The target was a DUF4440 domain-containing protein from Alphaproteobacteria.

Target sequence: MKIKNFFSQIIILLILLSPVKSTTLSEFEITKQLIWNKEIKIYKSRAESGLNYYINNTSQNYIGWPPGLEKPMGYDQLKLNQTKITFPNSEKIQLFFDNIVIEDNTAIIYYHTHRTVLPNGNKVNQRYHICHVWSKNKKNEWKLLGAMGRLVNSS

Starting minibinder sequence: MTEEELDRRADALADRYDAAVERGESDLAIIRLSVALQNEMRELMREAGYDLTDNEVWSLLAYLIVAKR

In silico complex, binder last:
């Protein structure tokens, strides 16, 4: 049951009256949707093409700090990691939006993920809290500039 | 509405997203589609008895899209 499984993974279920949404898209809403769609594509593409979409949407000045690394890693390490990935693979990851802040050319997005199947097909229960920093470059392209992840639990 | 009917209708929303991406539609077209799909998901879930927050609607649609590989 996809819908019931989705609800079982939400820590807090809030029942709120939703405001009537405007059909006009603000610049904030356009940017918010753009960045969330890029995050969706990053994760959807992992099993099909590894990190290609991620790399193509990441700044050369990128520095991130994945869980388990003693020190942050840069863009060159991200490209090197791509050479080590076998794809297509069996990885399954679910995304859960939490929040976003957008100021000028900077966006900071917060979400959490749940990996249930590893690339090798083994079942797992890995949950992460993710913070990504996106920056708009001179070409008006939003590129990932920074990242930090925290492992919440693992099985 | 049955759980099976809810699942089928929710899957159809995610399928529309996947089809638009497969057709190579522009970023702006995908953004506009995403907003429409989020609104449709909210209404579908209301029919099923759920009153979702914006975060929950976004997460549910992403969940279905990413799960389809």

All structures and binding changes described here were predicted by computation, not observed in experiments.

## Design 1: positions 3 and 31

Swapping the binder's glutamate 3 to glutamine and isoleucine 31 to phenylalanine gave a large predicted loss. Glu3, in helix 1, had formed a salt bridge with target Lys4, while Ile31, in helix 2, had rested against target Gln33 and Leu34. The variant could not be placed reliably, so neither the lost charge nor the added bulk could be singled out. The starting sequence remained the working design.

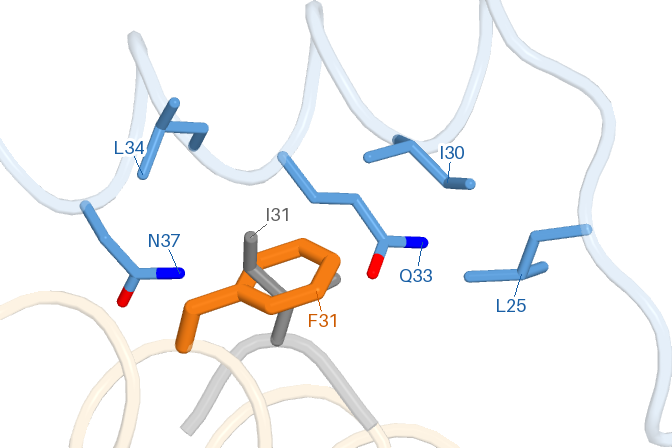
Isoleucine 31 to phenylalanine near target Gln33 and Leu34, with the old side chain gray, the new one orange and target residues blue. The close-ups each come from a single predicted structure, whose polar contacts are dashed; the text goes by what most predictions agree on, which may be fewer bonds.

## Design 2: positions 28 and 60

With leucine 28 changed to glutamate and leucine 60 to alanine, the binder ranked higher. Position 28, in helix 2, made no consistent target contact in either form. In helix 3, Leu60 had touched target Ile3 and Phe6, whereas alanine kept only Phe6, and binder Leu64 lost contact with target Lys2. These contacts did not explain the gain. Both swaps entered the working design.

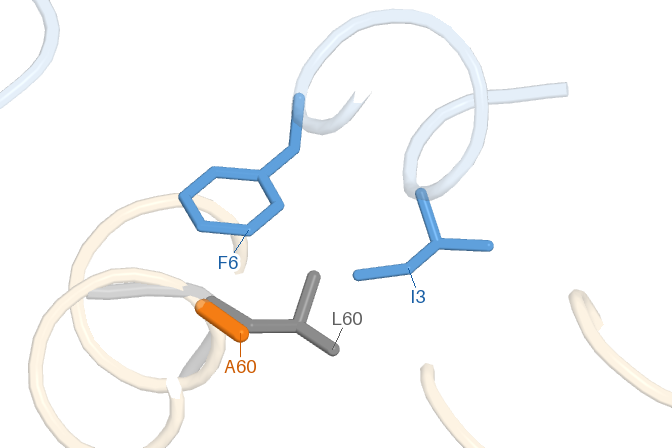
Leucine 60 to alanine beside target Ile3 and Phe6.

## Design 3: positions 52 and 56

Leucine 52 to methionine, paired with glutamate 56 to alanine, was strongly disfavored by the calculation. Leu52, in the loop before helix 3, had lain against target Phe7 and Ile12, and Glu56, within that helix, against target Ile10. Reshaping these side chains may have disturbed their fit to this hydrophobic stretch, but no dependable structure emerged to show it. Neither swap was kept.

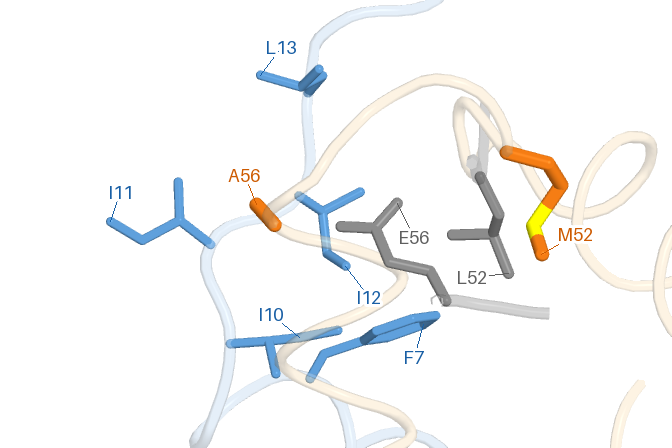
Leucine 52 to methionine and glutamate 56 to alanine, overlaid on the earlier pose near target Phe7, Ile10 and Ile12.

## Design 4: positions 62 and 68

Changing alanine 62 to lysine and lysine 68 to alanine was predicted to be very damaging, and the pair was dropped. Ala62, in helix 3, had nestled against target Trp36 and Ile40, while Lys68, in the binder's tail, only grazed target Ala47. A long, charged side chain plausibly suited the nonpolar site at 62 poorly, although the variant's placement was too uncertain to confirm this.

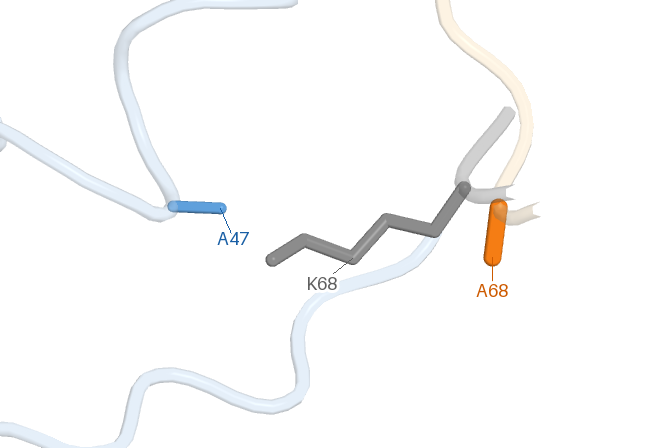
Lysine 68 to alanine, overlaid on the earlier pose beside target Ala47.

## Design 5: positions 60 and 66

Returning alanine 60 to leucine while swapping valine 66 to leucine left the ranking about level. Leu60 regained target Ile3. At the end of helix 3, Val66 had touched only target Tyr43, and the longer leucine also reached Lys44, Gln94 and Leu95. The broader contact brought no predicted advantage, so the working design stood.

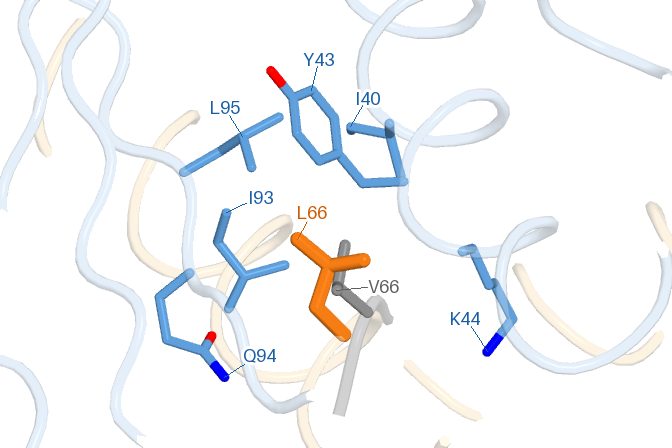
Valine 66 to leucine among target Tyr43, Lys44, Gln94 and Leu95.

## Design 6: positions 43 and 56

A large predicted loss followed the swaps of glutamate 43 to aspartate and glutamate 56 to valine. Glu43, in helix 2, had only brushed target Val20, whereas Glu56 had leaned on target Ile10. The variant had no reliable binding arrangement and was set aside. Losing Glu56 was common to this design and design 3, which suggested that it mattered, though it was never changed alone.

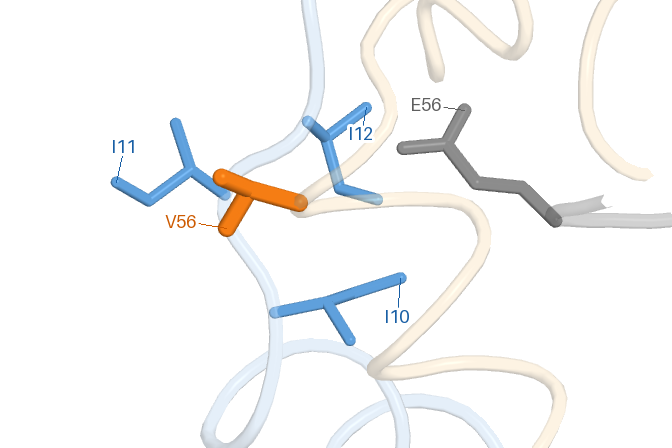
Glutamate 56 to valine, overlaid on the earlier pose near target Ile10, Ile11 and Ile12.

## Design 7: positions 31 and 67

Isoleucine 31 to alanine, together with alanine 67 to asparagine, produced a large predicted gain and became the working design. Ala31 still met target Gln33 and Leu34 despite its smaller size. Just past helix 3, where Ala67 had made no lasting contact, the Asn67 amide offered polar groups, and the residue hydrogen-bonded to the backbone of Ile93 in a target strand.

Binder Asp27 also gained a salt bridge to target Lys38, while binder Tyr17 and Gln38 lost hydrogen bonds. The new backbone bond, a resettling of helix 2, or both could have accounted for the gain.

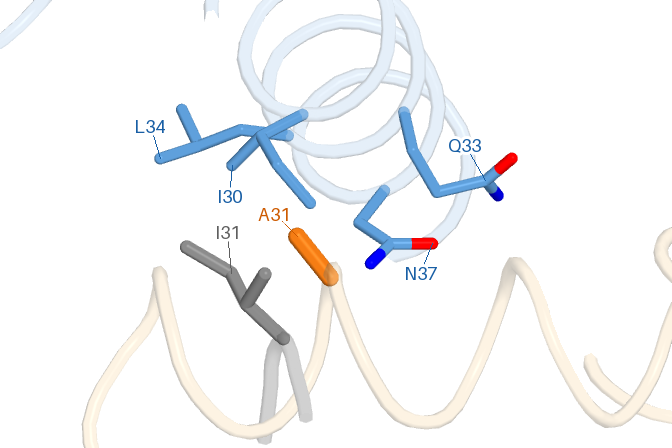
Isoleucine 31 to alanine against target Gln33 and Leu34.

## Design 8: positions 38 and 62

The binder ranked far lower with glutamine 38 changed to asparagine and alanine 62 to tryptophan. Asn38, in helix 2, gained a hydrogen bond to target Gln33, and Trp62 still touched target Trp36 and Ile40. However, binder Ser59 lost its bond to the target's Phe97 backbone, and binder Tyr17 and Ile65 lost contacts too. The bulky indole may have wedged the surfaces apart. Both swaps were discarded.

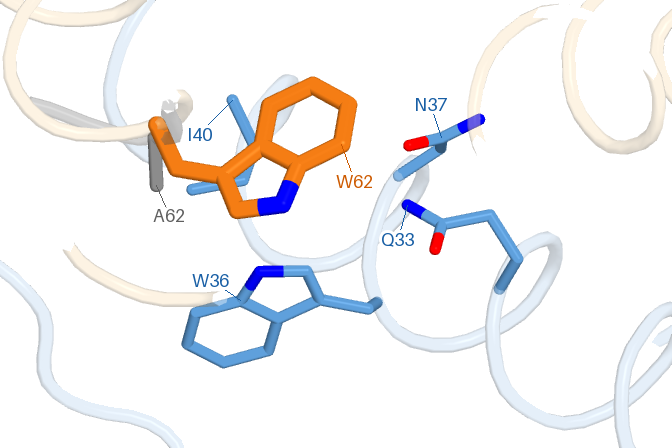
Alanine 62 to tryptophan near target Trp36 and Ile40, with the old binder overlaid on the new pose.

## Design 9: positions 31 and 59

Reverting alanine 31 to isoleucine and swapping serine 59 to leucine made the design much less likely to bind, by the model. Ser59, in helix 3, had touched target Phe96 and bonded to the Phe97 backbone, and Ala31 had met target Gln33 and Leu34. No trustworthy complex emerged, although earlier designs had accommodated Ile31. The cause stayed unresolved, and neither swap was retained.

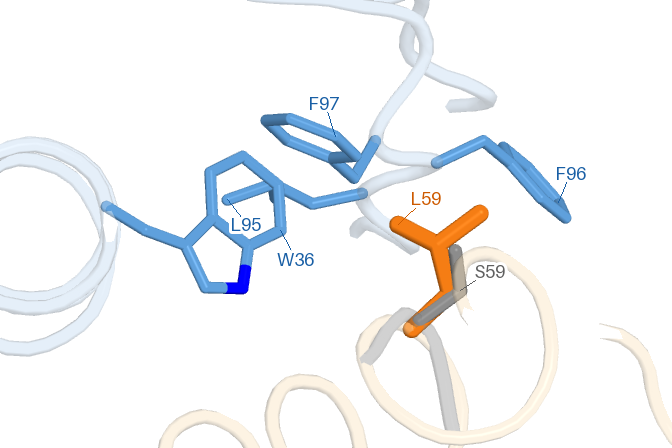
Serine 59 to leucine, overlaid on the earlier pose beside target Phe96 and Phe97.

## Design 10: positions 32 and 67

The calculation disfavored arginine 32 to phenylalanine combined with asparagine 67 to histidine. In helix 2, Phe32 kept arginine's contact with target Ile30 and added Leu25. His67 lay against target Lys92 but lacked the bond to the Ile93 backbone, a loss that may have outweighed the extra nonpolar contact. The working design was unchanged.

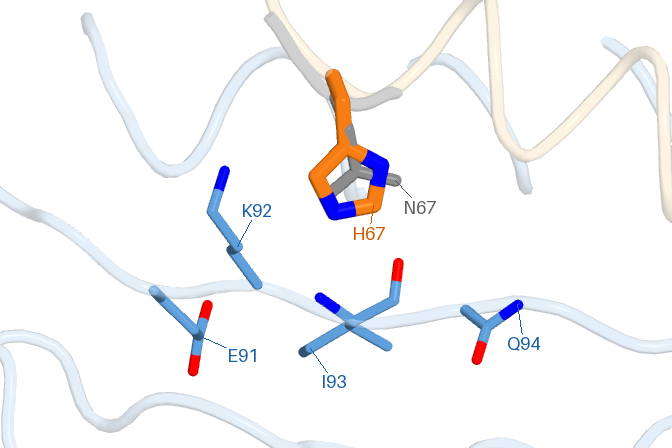
Asparagine 67 to histidine beside target Lys92 and Ile93.

## Design 11: positions 18 and 34

Aspartate 18 to methionine, with serine 34 to aspartate, was predicted to be highly damaging. In helix 1, Met18 still touched target Lys44 but could not replace aspartate's salt bridge. In helix 2, Asp34 lost serine's hydrogen bond to target Asn37 and scarcely reached it or Gln33. Either missing polar interaction could have contributed, and the pair was rejected.

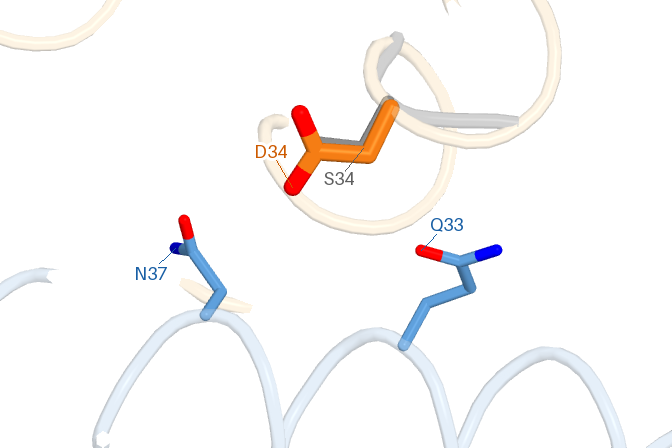
Serine 34 to aspartate near target Gln33 and Asn37, with the old binder overlaid on the new pose.

## Design 12: positions 28 and 58

Swapping glutamate 28 to valine and tryptophan 58 to methionine was predicted to be advantageous, and both were carried forward. Position 28 only skimmed target Ile30 and Leu34 before and after. In helix 3, Met58 gave up target Gln33, kept Lys32, Trp36 and Phe97, and hydrogen-bonded to Trp36 through its own backbone.

Binder Tyr17 and Gln38 recovered their bonds to target Asn37 and Gln33, respectively. Flexible methionine may have allowed a closer fit than the rigid indole, though its effect was not separated from that of Val28.

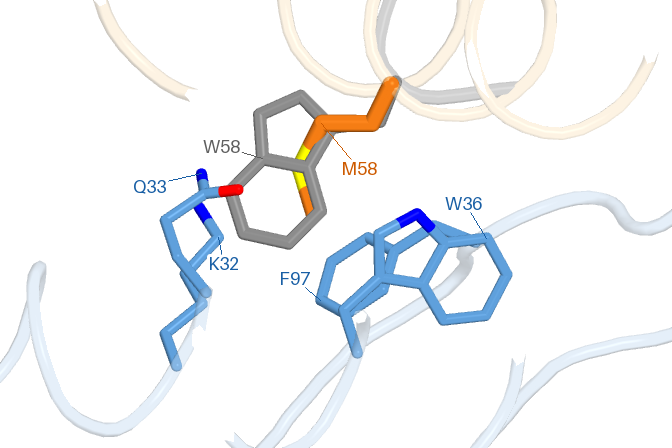
Tryptophan 58 to methionine among target Lys32, Gln33, Trp36 and Phe97.

## Design 13: positions 63 and 66

Tyrosine 63 to histidine and valine 66 to leucine were predicted to be tolerated, without a gain. His63, in helix 3, kept tyrosine's contact with target Gln94, added a hydrogen bond to it and reached Met1. Leu66 extended beyond target Ile40 and Tyr43 to Lys44 and Leu95. The added contacts did not lift the ranking, and the working design stayed.

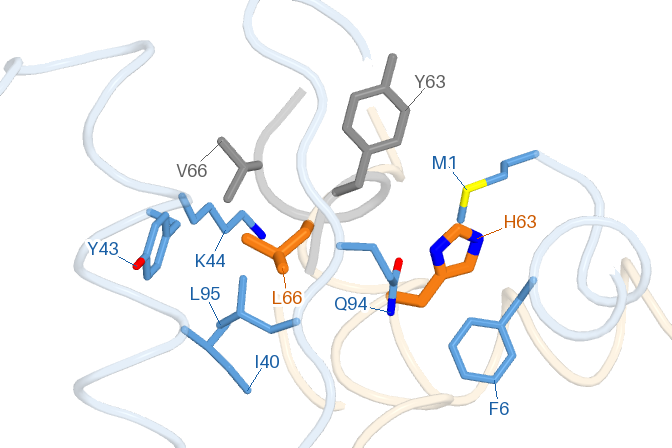
Tyrosine 63 to histidine and valine 66 to leucine near target Met1, Tyr43, Gln94 and Leu95.

## Design 14: positions 58 and 59

A design carrying methionine 58 to glutamine and serine 59 to threonine ranked lower and was not adopted. Gln58 hydrogen-bonded to target Trp36 and touched Phe97, but lost methionine's packing against Lys32 and Trp36. Thr59 met target Gln94 and Phe96 without bonding to the Phe97 backbone. Greater polarity at 58 or branching at 59 could have been responsible.

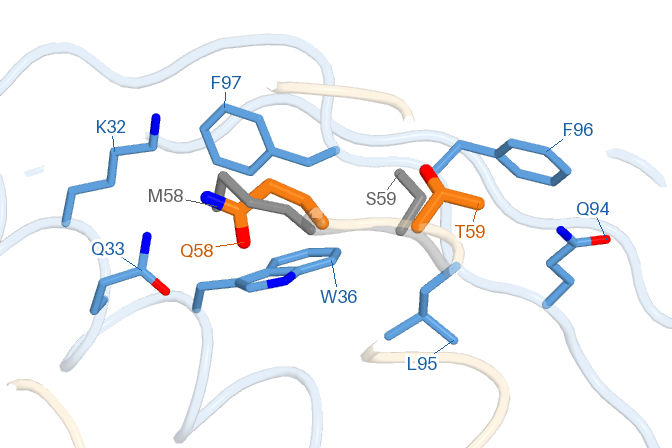
Methionine 58 to glutamine and serine 59 to threonine near target Trp36, Phe96 and Phe97.

## Design 15: positions 32 and 66

Predicted binding hardly moved when arginine 32 was swapped to glutamate and valine 66 to leucine. Glu32 touched target Leu25 and Ile30 just as arginine had, suggesting that this contact relied on the side chain's carbon atoms more than its charge. Leu66 again added target Lys44 and Leu95. Neither swap was taken up.

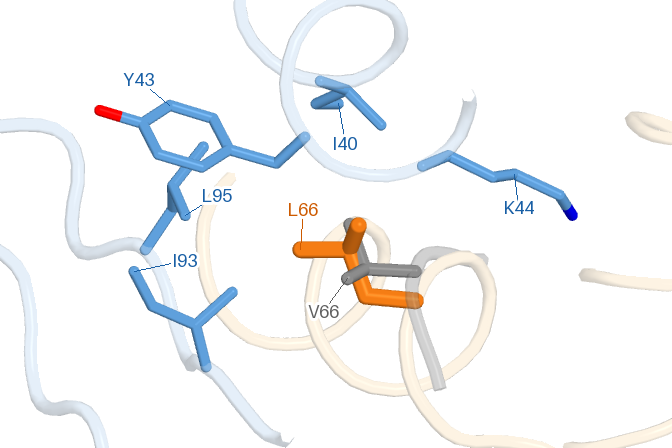
Valine 66 to leucine near target Ile40, Tyr43, Lys44 and Leu95, with the old binder overlaid on the new pose.

## Design 16: positions 55 and 63

The calculation was indifferent to asparagine 55 to aspartate plus tyrosine 63 to aspartate. Early in helix 3, Asp55 stayed against target Phe97 but lost the bond to the Asp98 backbone. Asp63 maintained the contact with target Gln94, so an aromatic ring appeared dispensable there. The working design kept its asparagine and tyrosine.

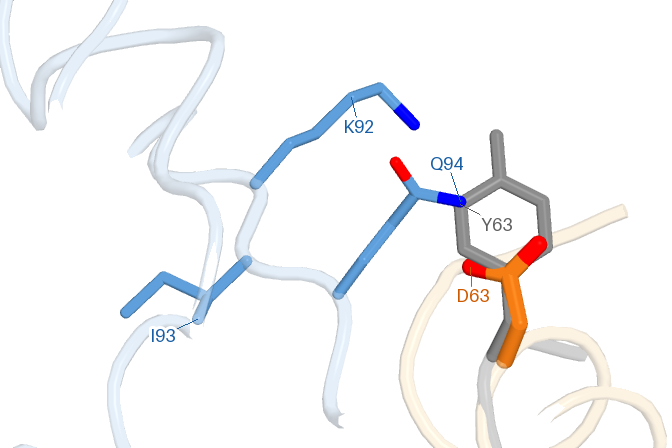
Tyrosine 63 to aspartate beside target Lys92, Ile93 and Gln94.

## Design 17: positions 38 and 67

Glutamine 38 to proline, alongside asparagine 67 to glutamine, brought a large predicted loss. Pro38 lost the hydrogen bond to target Gln33, and Gln67 lost the bond to the target's Ile93 backbone, making only glancing contact there. Proline may have distorted helix 2, while glutamine's extra methylene may have misplaced its amide. Both were left behind.

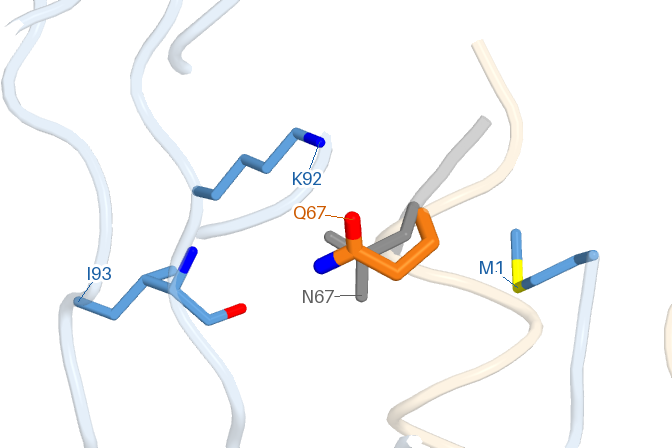
Asparagine 67 to glutamine near target Lys92 and Ile93, with the old binder overlaid on the new pose.

## Design 18: positions 34 and 59

With serine 34 swapped to glutamine and serine 59 to tryptophan, the binder ranked about the same. Gln34 exchanged the hydrogen bond to target Asn37 for contact with Gln33. Trp59 kept the bond to the target's Phe97 backbone and spread over Phe6, Ile10, Phe96 and Phe97, so size alone was unlikely to explain the earlier losses involving position 59. Binder Met58 lost its backbone bond to target Trp36. Gains and losses may have cancelled, and the working design was retained.

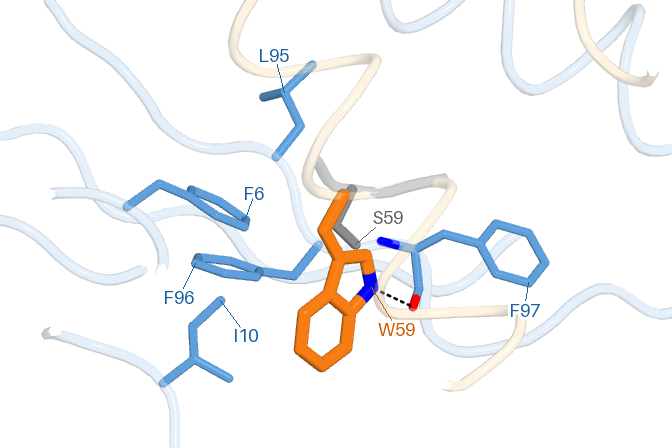
Serine 59 to tryptophan among target Phe6, Ile10, Phe96 and Phe97, with the old binder overlaid on the new pose.

## What the predictions favored

Design 12 was the best overall and ranked far above the start, from which it differed by Val28, Ala31, Met58, Ala60 and Asn67.

Final sequence: MTEEELDRRADALADRYDAAVERGESDVAIARLSVALQNEMRELMREAGYDLTDNEVMSALAYLIVNKR

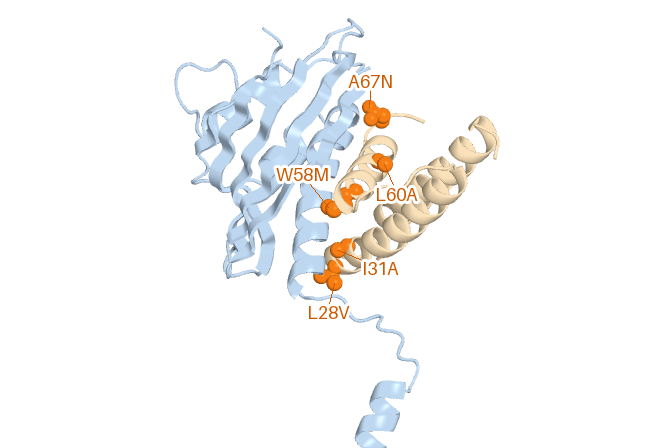
The whole final complex, with the target pale blue, the binder pale orange and side chains that differ from the start as orange spheres.

The predictions favored a binder whose third helix lay against both the target helix bearing Trp36 and Ile40 and the strand from Lys92 to Asp98. The preferred binder had a flexible, nonpolar methionine at 58, a small alanine at 62, and an asparagine at 67 to reach the strand's backbone. At 59, serine and tryptophan both preserved a bond to that backbone. Along the target helix, the favored arrangement combined a small side chain at binder position 31, an acidic one at 18 facing target Lys44, and hydrogen bonds from binder Tyr17, Ser34 and Gln38.

The calculation disfavored designs with bulky or charged residues at 62, histidine or glutamine at 67, leucine or threonine at 59, glutamine at 58, aspartate at 34, or replacements for binder Gln38 or Glu56. Position 63 was permissive, and extra contact from leucine at 66 brought no evident benefit. Because swaps came in pairs, these preferences remained inferences, but together they pointed to close fit and well-placed hydrogen bonds over sheer amount of contact.